User: The target is a YtkA-like domain-containing protein from unclassified Betaproteobacteria.

Target sequence: MVRILPLLLLVVSSPLPAQATQAELRCRLTATDYVYDCSIKLARGGKPLQGLGVTVGADMPSMPMAHALKPVQAKPGKSPGDYEAKLDLEMLGEWAVKLTLRGPVTDQLVLLYDFDERGARPVTRSGKPPRR

Starting minibinder sequence: DEEMERLLSLVSEEDKERVRKLHEKFVGIPRIREDDFEEAVYDIWEDFSERNGLTELSEEEQEKLFVIFLSAVFEQLVELRRAERAKKQ

Predicted complex (target, then binder):
Amino acid sequence: MVRILPLLLLVVSSPLPAQATQAELRCRLTATDYVYDCSIKLARGGKPLQGLGVTVGADMPSMPMAHALKPVQAKPGKSPGDYEAKLDLEMLGEWAVKLTLRGPVTDQLVLLYDFDERGARPVTRSGKPPRR
Amino acid sequence: DEEMERLLSLVSEEDKERVRKLHEKFVGIPRIREDDFEEAVYDIWEDFSERNGLTELSEEEQEKLFVIFLSAVFEQLVELRRAERAKKQ
Repeated sequence: MVRILPLLLLVVSSPLPAQATQAELRCRLTATDYVYDCSIKLARGGKPLQGLGVTVGADMPSMPMAHALKPVQAKPGKSPGDYEAKLDLEMLGEWAVKLTLRGPVTDQLVLLYDFDERGARPVTRSGKPPRR
Repeated sequence: DEEMERLLSLVSEEDKERVRKLHEKFVGIPRIREDDFEEAVYDIWEDFSERNGLTELSEEEQEKLFVIFLSAVFEQLVELRRAERAKKQ
């Protein structure tokens, strides 16, 4: 049954499409104003991405010429694919959080989040309307 | 950088004092939102731009210059806030 084995291998072993990096940001405001403790969960195809170097930057889309946040290096979290960083944002509102991944995976991600007293929530629209 | 140099050449001592007072107001507020800060800066910008003939520019160019001005005022606020934090240690 040699012909059946090659056909089964082709069907079963068909390559999956390349998977995009999935990122989730969760932040909590600390006792220090504008400073957030953040956890970052990184995965591809449902698999946690362990062993990465993760650089975290941020800027405000409304003030793209302002570089208020110096990029920081995230630390590995307690679980595979988890990373931790402390962000000092200096202002509440919409931030573009920039992740630069190095190591087993090389990637760059931009995540748009609104930061307030309750934490960080994904933004469903980009930026705010032009000033009138 | 040409736009920044243009703006810096137009800034008067009165403009600097208005920005300093804005910074004093905001540096101590623990939870400033972007919209509130931008509105306060725009009040200064509106007078500044009129006195310096910037209102003769296109709306697109005026918005570009405002974004540069706003960004500079915010960076100065961050520097002041960091200096205050360093004093508390």

All structures and outcomes here are a model's predictions, plausible but unverified by experiment.

For the first step, what does E38K+Y42R+L70Q do to the binder?

Advisor: Predicted affinity falls, so the starting design remains the template. Binder E38 forms salt bridges with target K128 and R131, and K38 loses them. R42 finds no steady partner, while Q70 still lies against target M63. Adding positive charge near the target's basic tail is a likely cost.

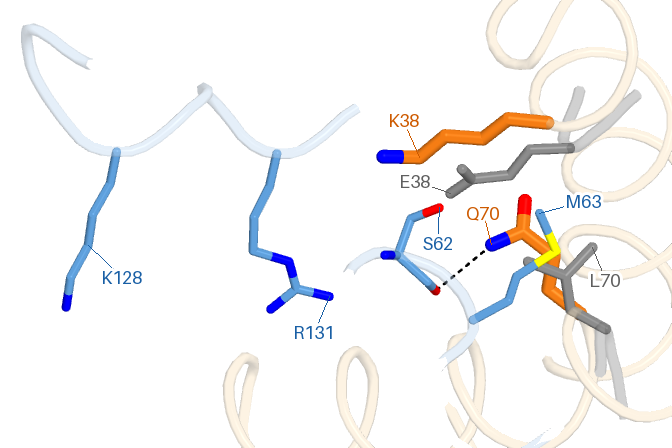
L70Q and E38K near target M63, K128 and R131, with old side chains in gray, new ones in orange and target residues in blue. In every panel, a dashed line is a polar contact in that particular model; only those that persist from model to model count as bonds in the text.

User: What about Y42F+E63P+R81K?

Advisor: Predicted binding is weaker. Binder R81 makes a salt bridge with target E90 and hydrogen-bonds to its backbone, whereas K81 keeps only the packing against target Y34. Lysine preserves the charge but may lack the reach. F42 gains contact with target R132, and P63 puts a proline into a binder helix, which could also hurt.

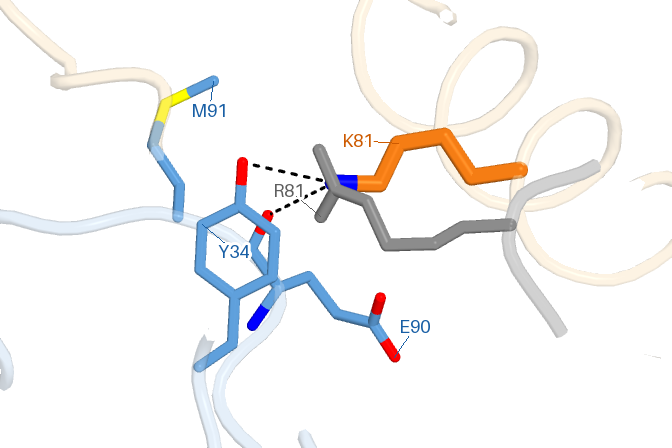
R81K beside target Y34, E90 and M91.

User: How does E38L+E39D+L70A fare?

Advisor: Predicted affinity rises, and this becomes the template. L38 gives up the glutamate's salt bridges to pack against target M63, while D39 pairs with target R132, where E39 has no steady contact. The smaller A70 still touches M63, and neighbouring binder S71 gains a hydrogen bond to the backbone of target P64. The methionine may fit better between leucine and alanine, though the substitutions' separate effects are unknown.

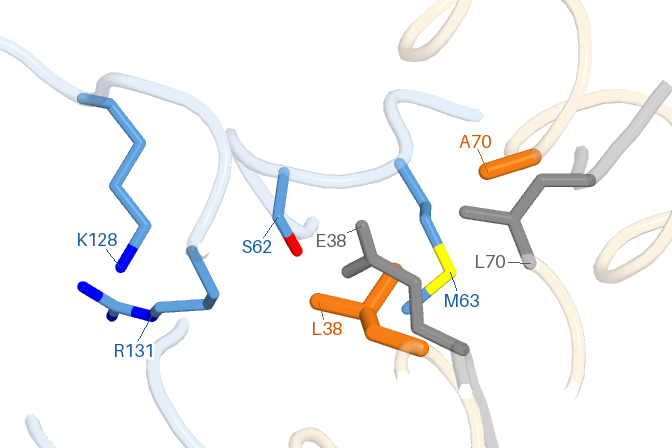
E38L and L70A with target S62, M63, K128 and R131.

User: On that template, what follows from L38V+D39R+R82M?

Advisor: A large fall in predicted affinity. R39 loses the aspartate's salt bridge to target R132, and M82 loses the arginine's links to target E90 and the A68 backbone. V38 still touches target M63. Giving up charge pairs at separate parts of the interface plausibly accounts for much of the drop.

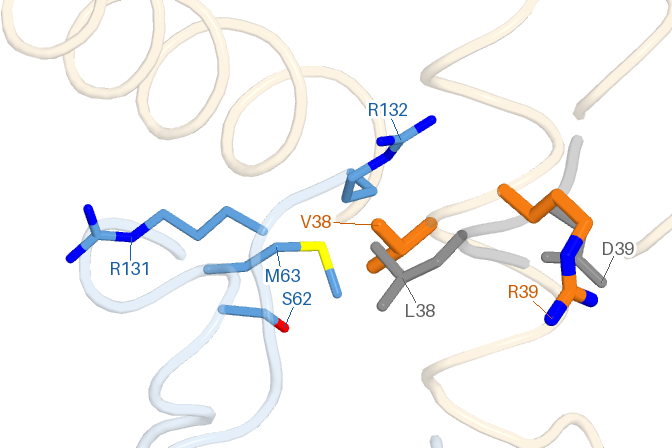
L38V and D39R near target M63, R131 and R132.

User: And R33Y+F37D+L38V?

Advisor: Predicted binding is far weaker, and the model cannot place the binder reliably, so there are no new contacts to read. In the template, binder R33 pairs with target E117, F37 rests on target M63 and M91, and L38 also meets M63. An aspartate among those methionines is one plausible problem.

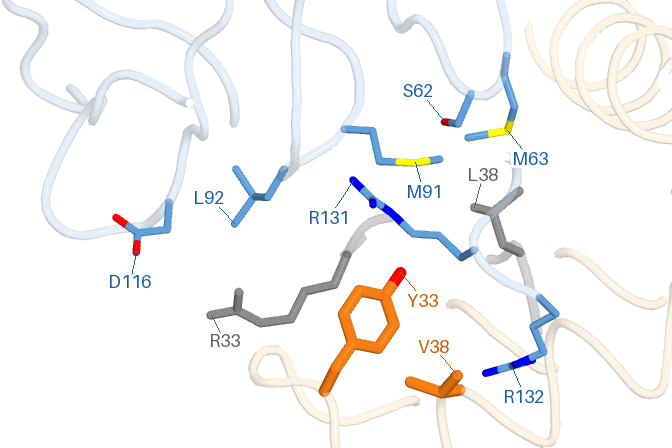
R33Y and L38V, with the variant laid onto the template's pose near target M63, M91 and L92.

User: What happens with F37Y+L38V+A70G?

Advisor: Predicted affinity falls sharply. Y37 and V38 keep their predecessors' partners, but G70 only grazes target M63, and binder D39 loses its salt bridge to target R132. These changes explain the size of the loss poorly. Glycine and valine both favor helices less than the residues they replace, which may contribute.

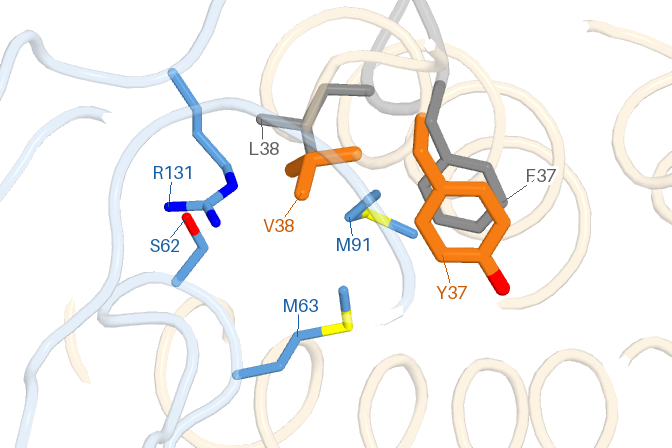
L38V and F37Y beside target M63 and M91.

User: What does V67H+E75L+R81W do?

Advisor: It makes predicted binding much weaker. W81 lies against target E90 but cannot reproduce the arginine's salt bridge, and its backbone hydrogen bond goes too. H67 moves from target P64 to S62, L75 moves from target M65 to A66, and binder S71 lets go of P64. The new contacts apparently do not repay the lost ones.

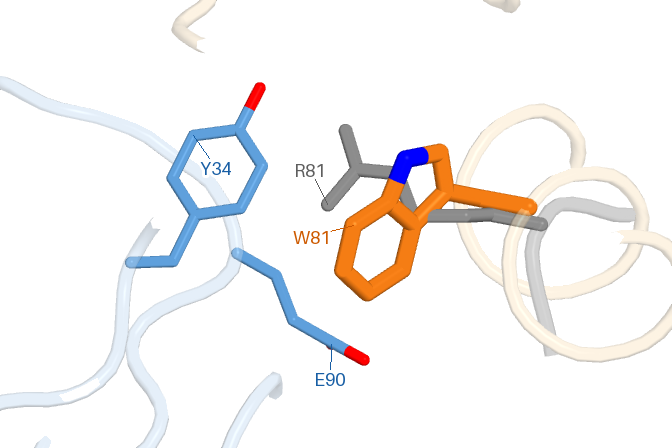
R81W next to target Y34 and E90.

User: How about F37L+V78K+R82N?

Advisor: Again predicted affinity falls steeply. K78 trades the valine's packing on target M65 and E90 for a hydrogen bond to the target H67 backbone. N82 scarcely reaches E90, so that salt bridge disappears, while L37 keeps both methionine partners. Binder I29 and R31 also lose backbone hydrogen bonds to target Y34, suggesting a wider disturbance.

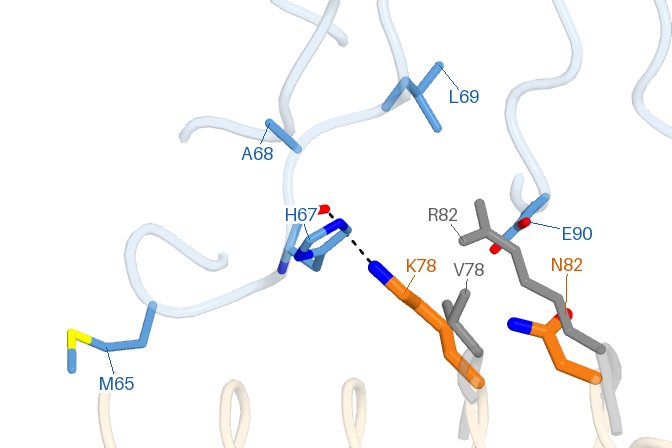
V78K and R82N near target M65, H67 and E90.

User: What comes of P30R+S71E+F74N?

Advisor: Predicted binding is far weaker. Binder F74 nestles among target M60, M63, M65, E90, M91 and W95, whereas N74 only hydrogen-bonds to target H67. Emptying that largely hydrophobic pocket is the likeliest cause. The loss comes despite R30 gaining a salt bridge to target D33 and E71 bonding to the backbone of target M65 and A66.

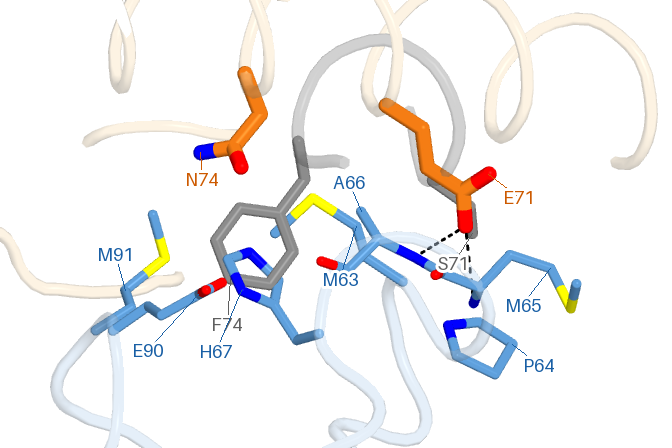
F74N and S71E among target M63, M65, A66, H67 and M91.

User: And R31M+R81D+R82W?

Advisor: Predicted affinity falls. Neither D81 nor W82 holds a steady contact, so both arginines' salt bridges to target E90 vanish, and D81 brings a like charge near it. M31 spreads over target L29, D33, Y34, L92 and E117, but loses the salt bridge to D33 and the backbone bond to Y34.

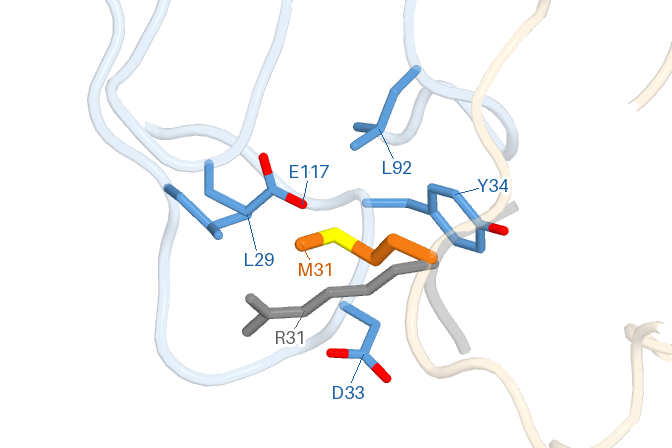
R31M with target L29, D33, Y34, L92 and E117.

User: What is the effect of D1S+R33K+E63D?

Advisor: Predicted binding is stronger, and this variant becomes the template. Binder E63 has no steady partner, but D63 packs against target P130 and pairs with R132. Binder D39 releases R132, while D35 gains a salt bridge to target R131. K33 gives up target E117, and position 1 stays off the interface. A better charge match with the target's tail may explain the gain, though no substitution is isolated.

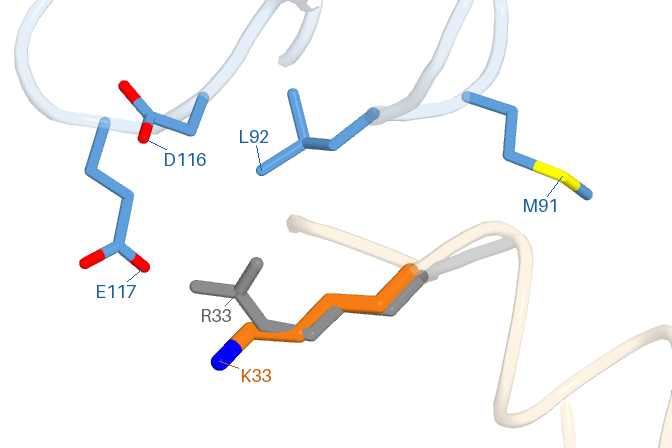
R33K near target M91, L92 and E117.

User: From there, what does V67A+E75K+V78A give?

Advisor: Weaker predicted binding. In the template, binder V67 rests on target P64, E75 on M65, and V78 on M65 and E90. All the replacements merely brush the target. The alanines are probably too small to maintain the packing along this helix.

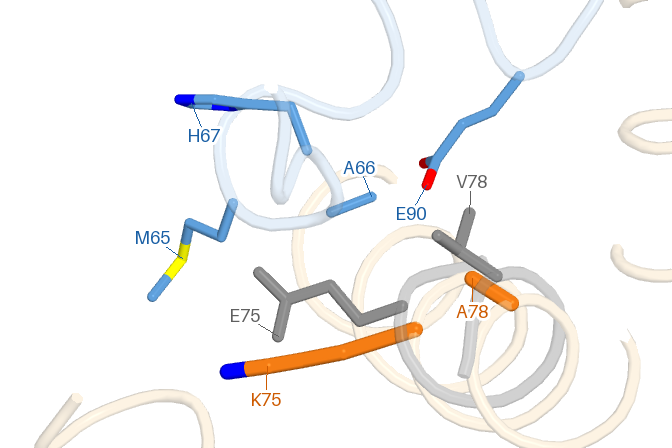
E75K and V78A near target M65, A66 and E90.

User: What about P30A+R31Q+I32V?

Advisor: Predicted affinity is essentially unchanged, and the template stays. A30 and Q31 lose contact with target D33, including the arginine's salt bridge, while V32 keeps the isoleucine's packing on target Y34 and M91. The backbone hydrogen bonds to target Y34 and L92 survive, which suggests this loop holds on mainly through its main chain.

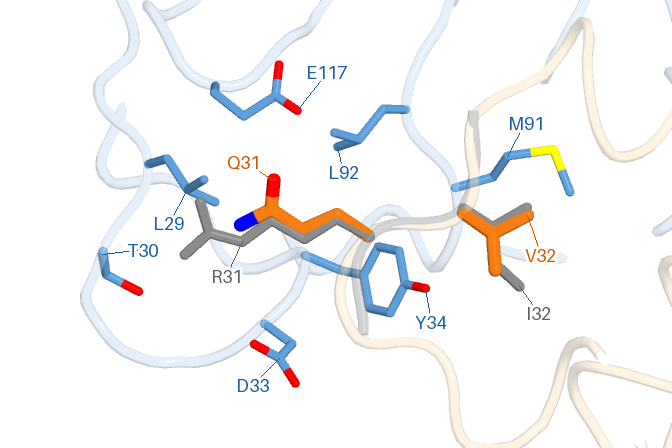
R31Q and I32V beside target D33, Y34, M91 and L92.

User: How does F37L+Y42S+F74M turn out?

Advisor: Predicted affinity falls. M74 still meets the target's methionines but loses the phenylalanine's contact with target W95 and E90. L37 keeps its partners, and S42 exchanges packing on target R131 and R132 for a hydrogen bond to the R132 backbone. Smaller side chains may fill these sites less well than aromatic rings.

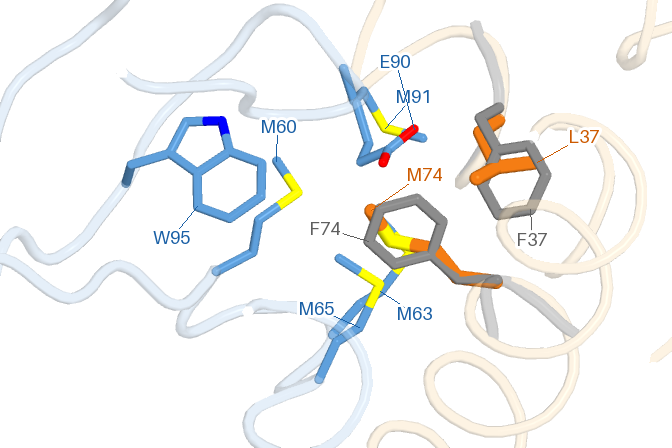
F74M and F37L among target M60, M63, M65, M91 and W95.

User: And R31W+R81Y+R82V?

Advisor: Predicted binding is much weaker, with no dependable placement of the binder. The substitutions remove arginines that pair with target D33 and E90. Since the D33 pairing goes without evident cost in the variant carrying Q31, the lost E90 bridges or the bulk of W31 are likelier explanations.

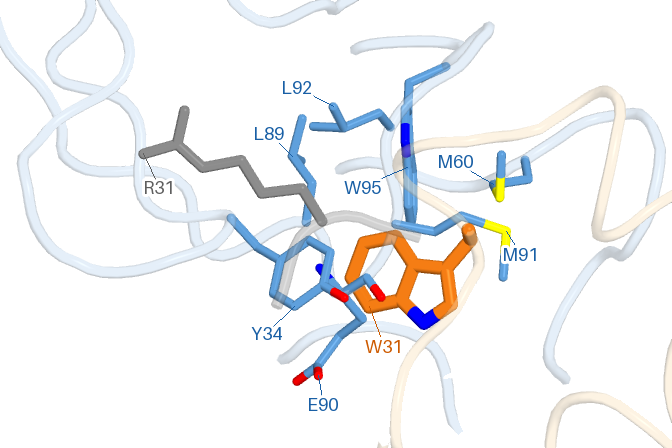
R31W, with the variant laid onto the template's pose near target Y34, E90, M91 and L92.

User: What happens with E34M+Y42F+R82P?

Advisor: Predicted affinity drops heavily. M34 packs more widely, reaching target M91 and W95, but loses the glutamate's hydrogen bonds to target S62 and the E94 backbone. P82 gives up the salt bridge to target E90 and may distort its helix. F42 keeps the tyrosine's contacts, making it the least likely cause.

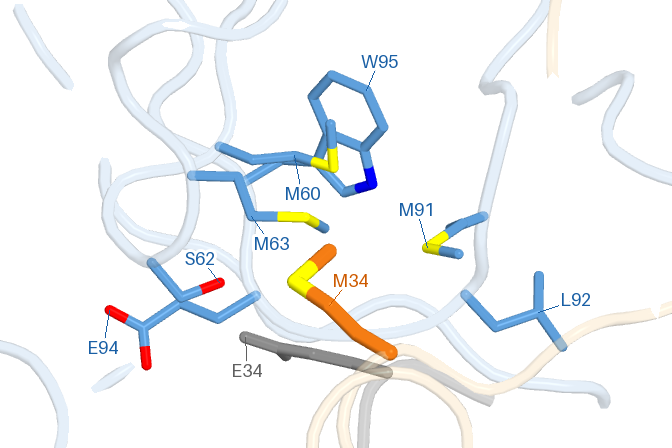
E34M near target M60, S62, M91, E94 and W95.

User: What does K33L+D63I+R81H do?

Advisor: Predicted binding becomes far weaker, and the binder shifts on the target. I63 loses the aspartate's contacts with target P130 and R132, and H81 keeps target Y34 but not E90. Position 33 has little contact to lose. Removing salt bridges on opposite sides of the interface may be what lets the binder slide.

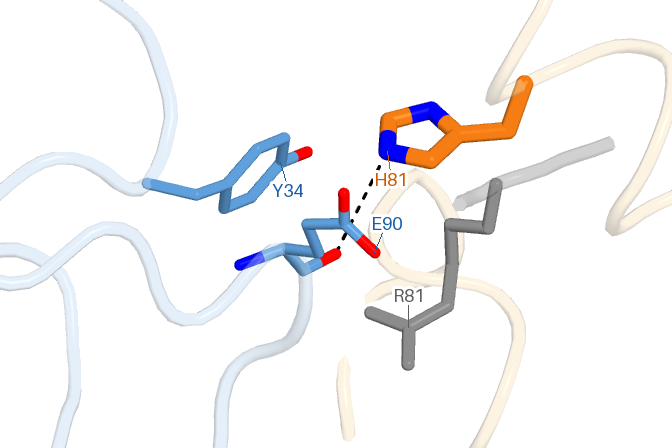
R81H near target Y34 and E90, with the template laid onto the new pose.

User: And P30K+V67D+A70N?

Advisor: There is a large fall in predicted affinity. K30 keeps the proline's contacts, and D67 still touches target P64, though it now sets a charge against a nonpolar ring. N70 leaves target M63 to hydrogen-bond with the S62 backbone, and binder F74 loses target M60. Polar groups seem poorly suited to this hydrophobic patch.

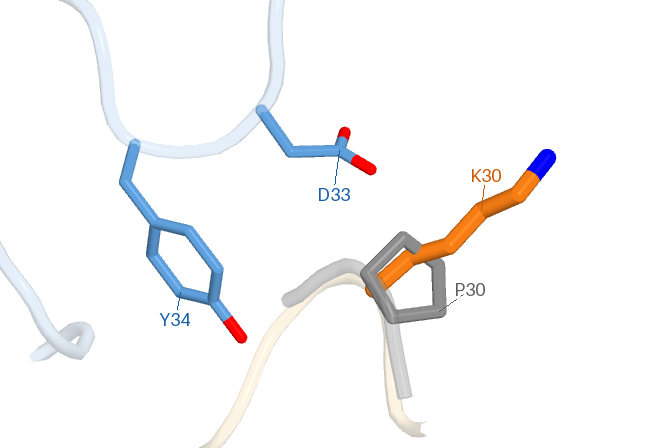
P30K beside target D33 and Y34.

User: Which design is best overall, and what does this target want from a binder?

Advisor: The best carries E38L+E39D+L70A and D1S+R33K+E63D. Its predicted binding is far stronger than the starting design's, and its interface is modelled with confidence.

Final sequence: SEEMERLLSLVSEEDKERVRKLHEKFVGIPRIKEDDFLDAVYDIWEDFSERNGLTELSEEEQDKLFVIFASAVFEQLVELRRAERAKKQ

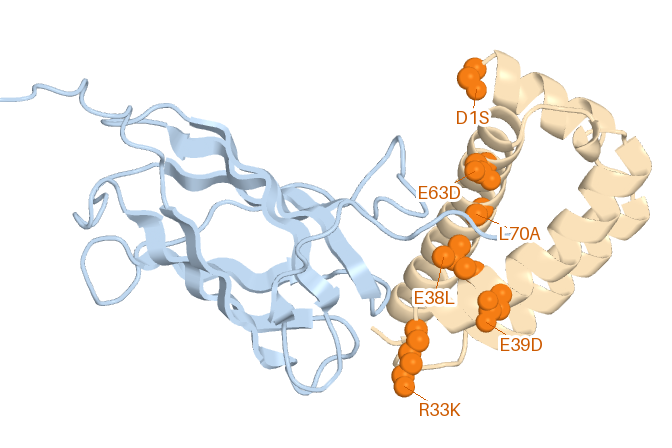
The whole final complex, with the target pale blue, the binder pale orange and side chains that differ from the start as orange spheres.

The predictions favor a hydrophobic centre flanked by matched charges, although every step combines substitutions, so individual preferences are inferred. At the centre, they favor binder F74 and F37 against the target's methionines, L38 and a small A70 at target M63, and valines at 67 and 78 against target P64 and M65.

On one flank, they favor binder arginines at 81, 82 and 85 facing target E90 and D88. Every variant replacing R81 or R82 has weaker predicted binding, even one with lysine. On the other, they favor acidic binder residues at 35, 39, 59 and 63 facing target K128, R131 and R132, with Y42 packed alongside. Binder residues 29 to 32 supply backbone hydrogen bonds to target Y34 and L92 and tolerate some side-chain changes, while binder E34 bonds to target S62 and E94.

The predictions argue against new polar or charged groups in the hydrophobic centre, smaller replacements for the phenylalanines, added positive charge near the target's basic tail, and proline or glycine within the binding helices.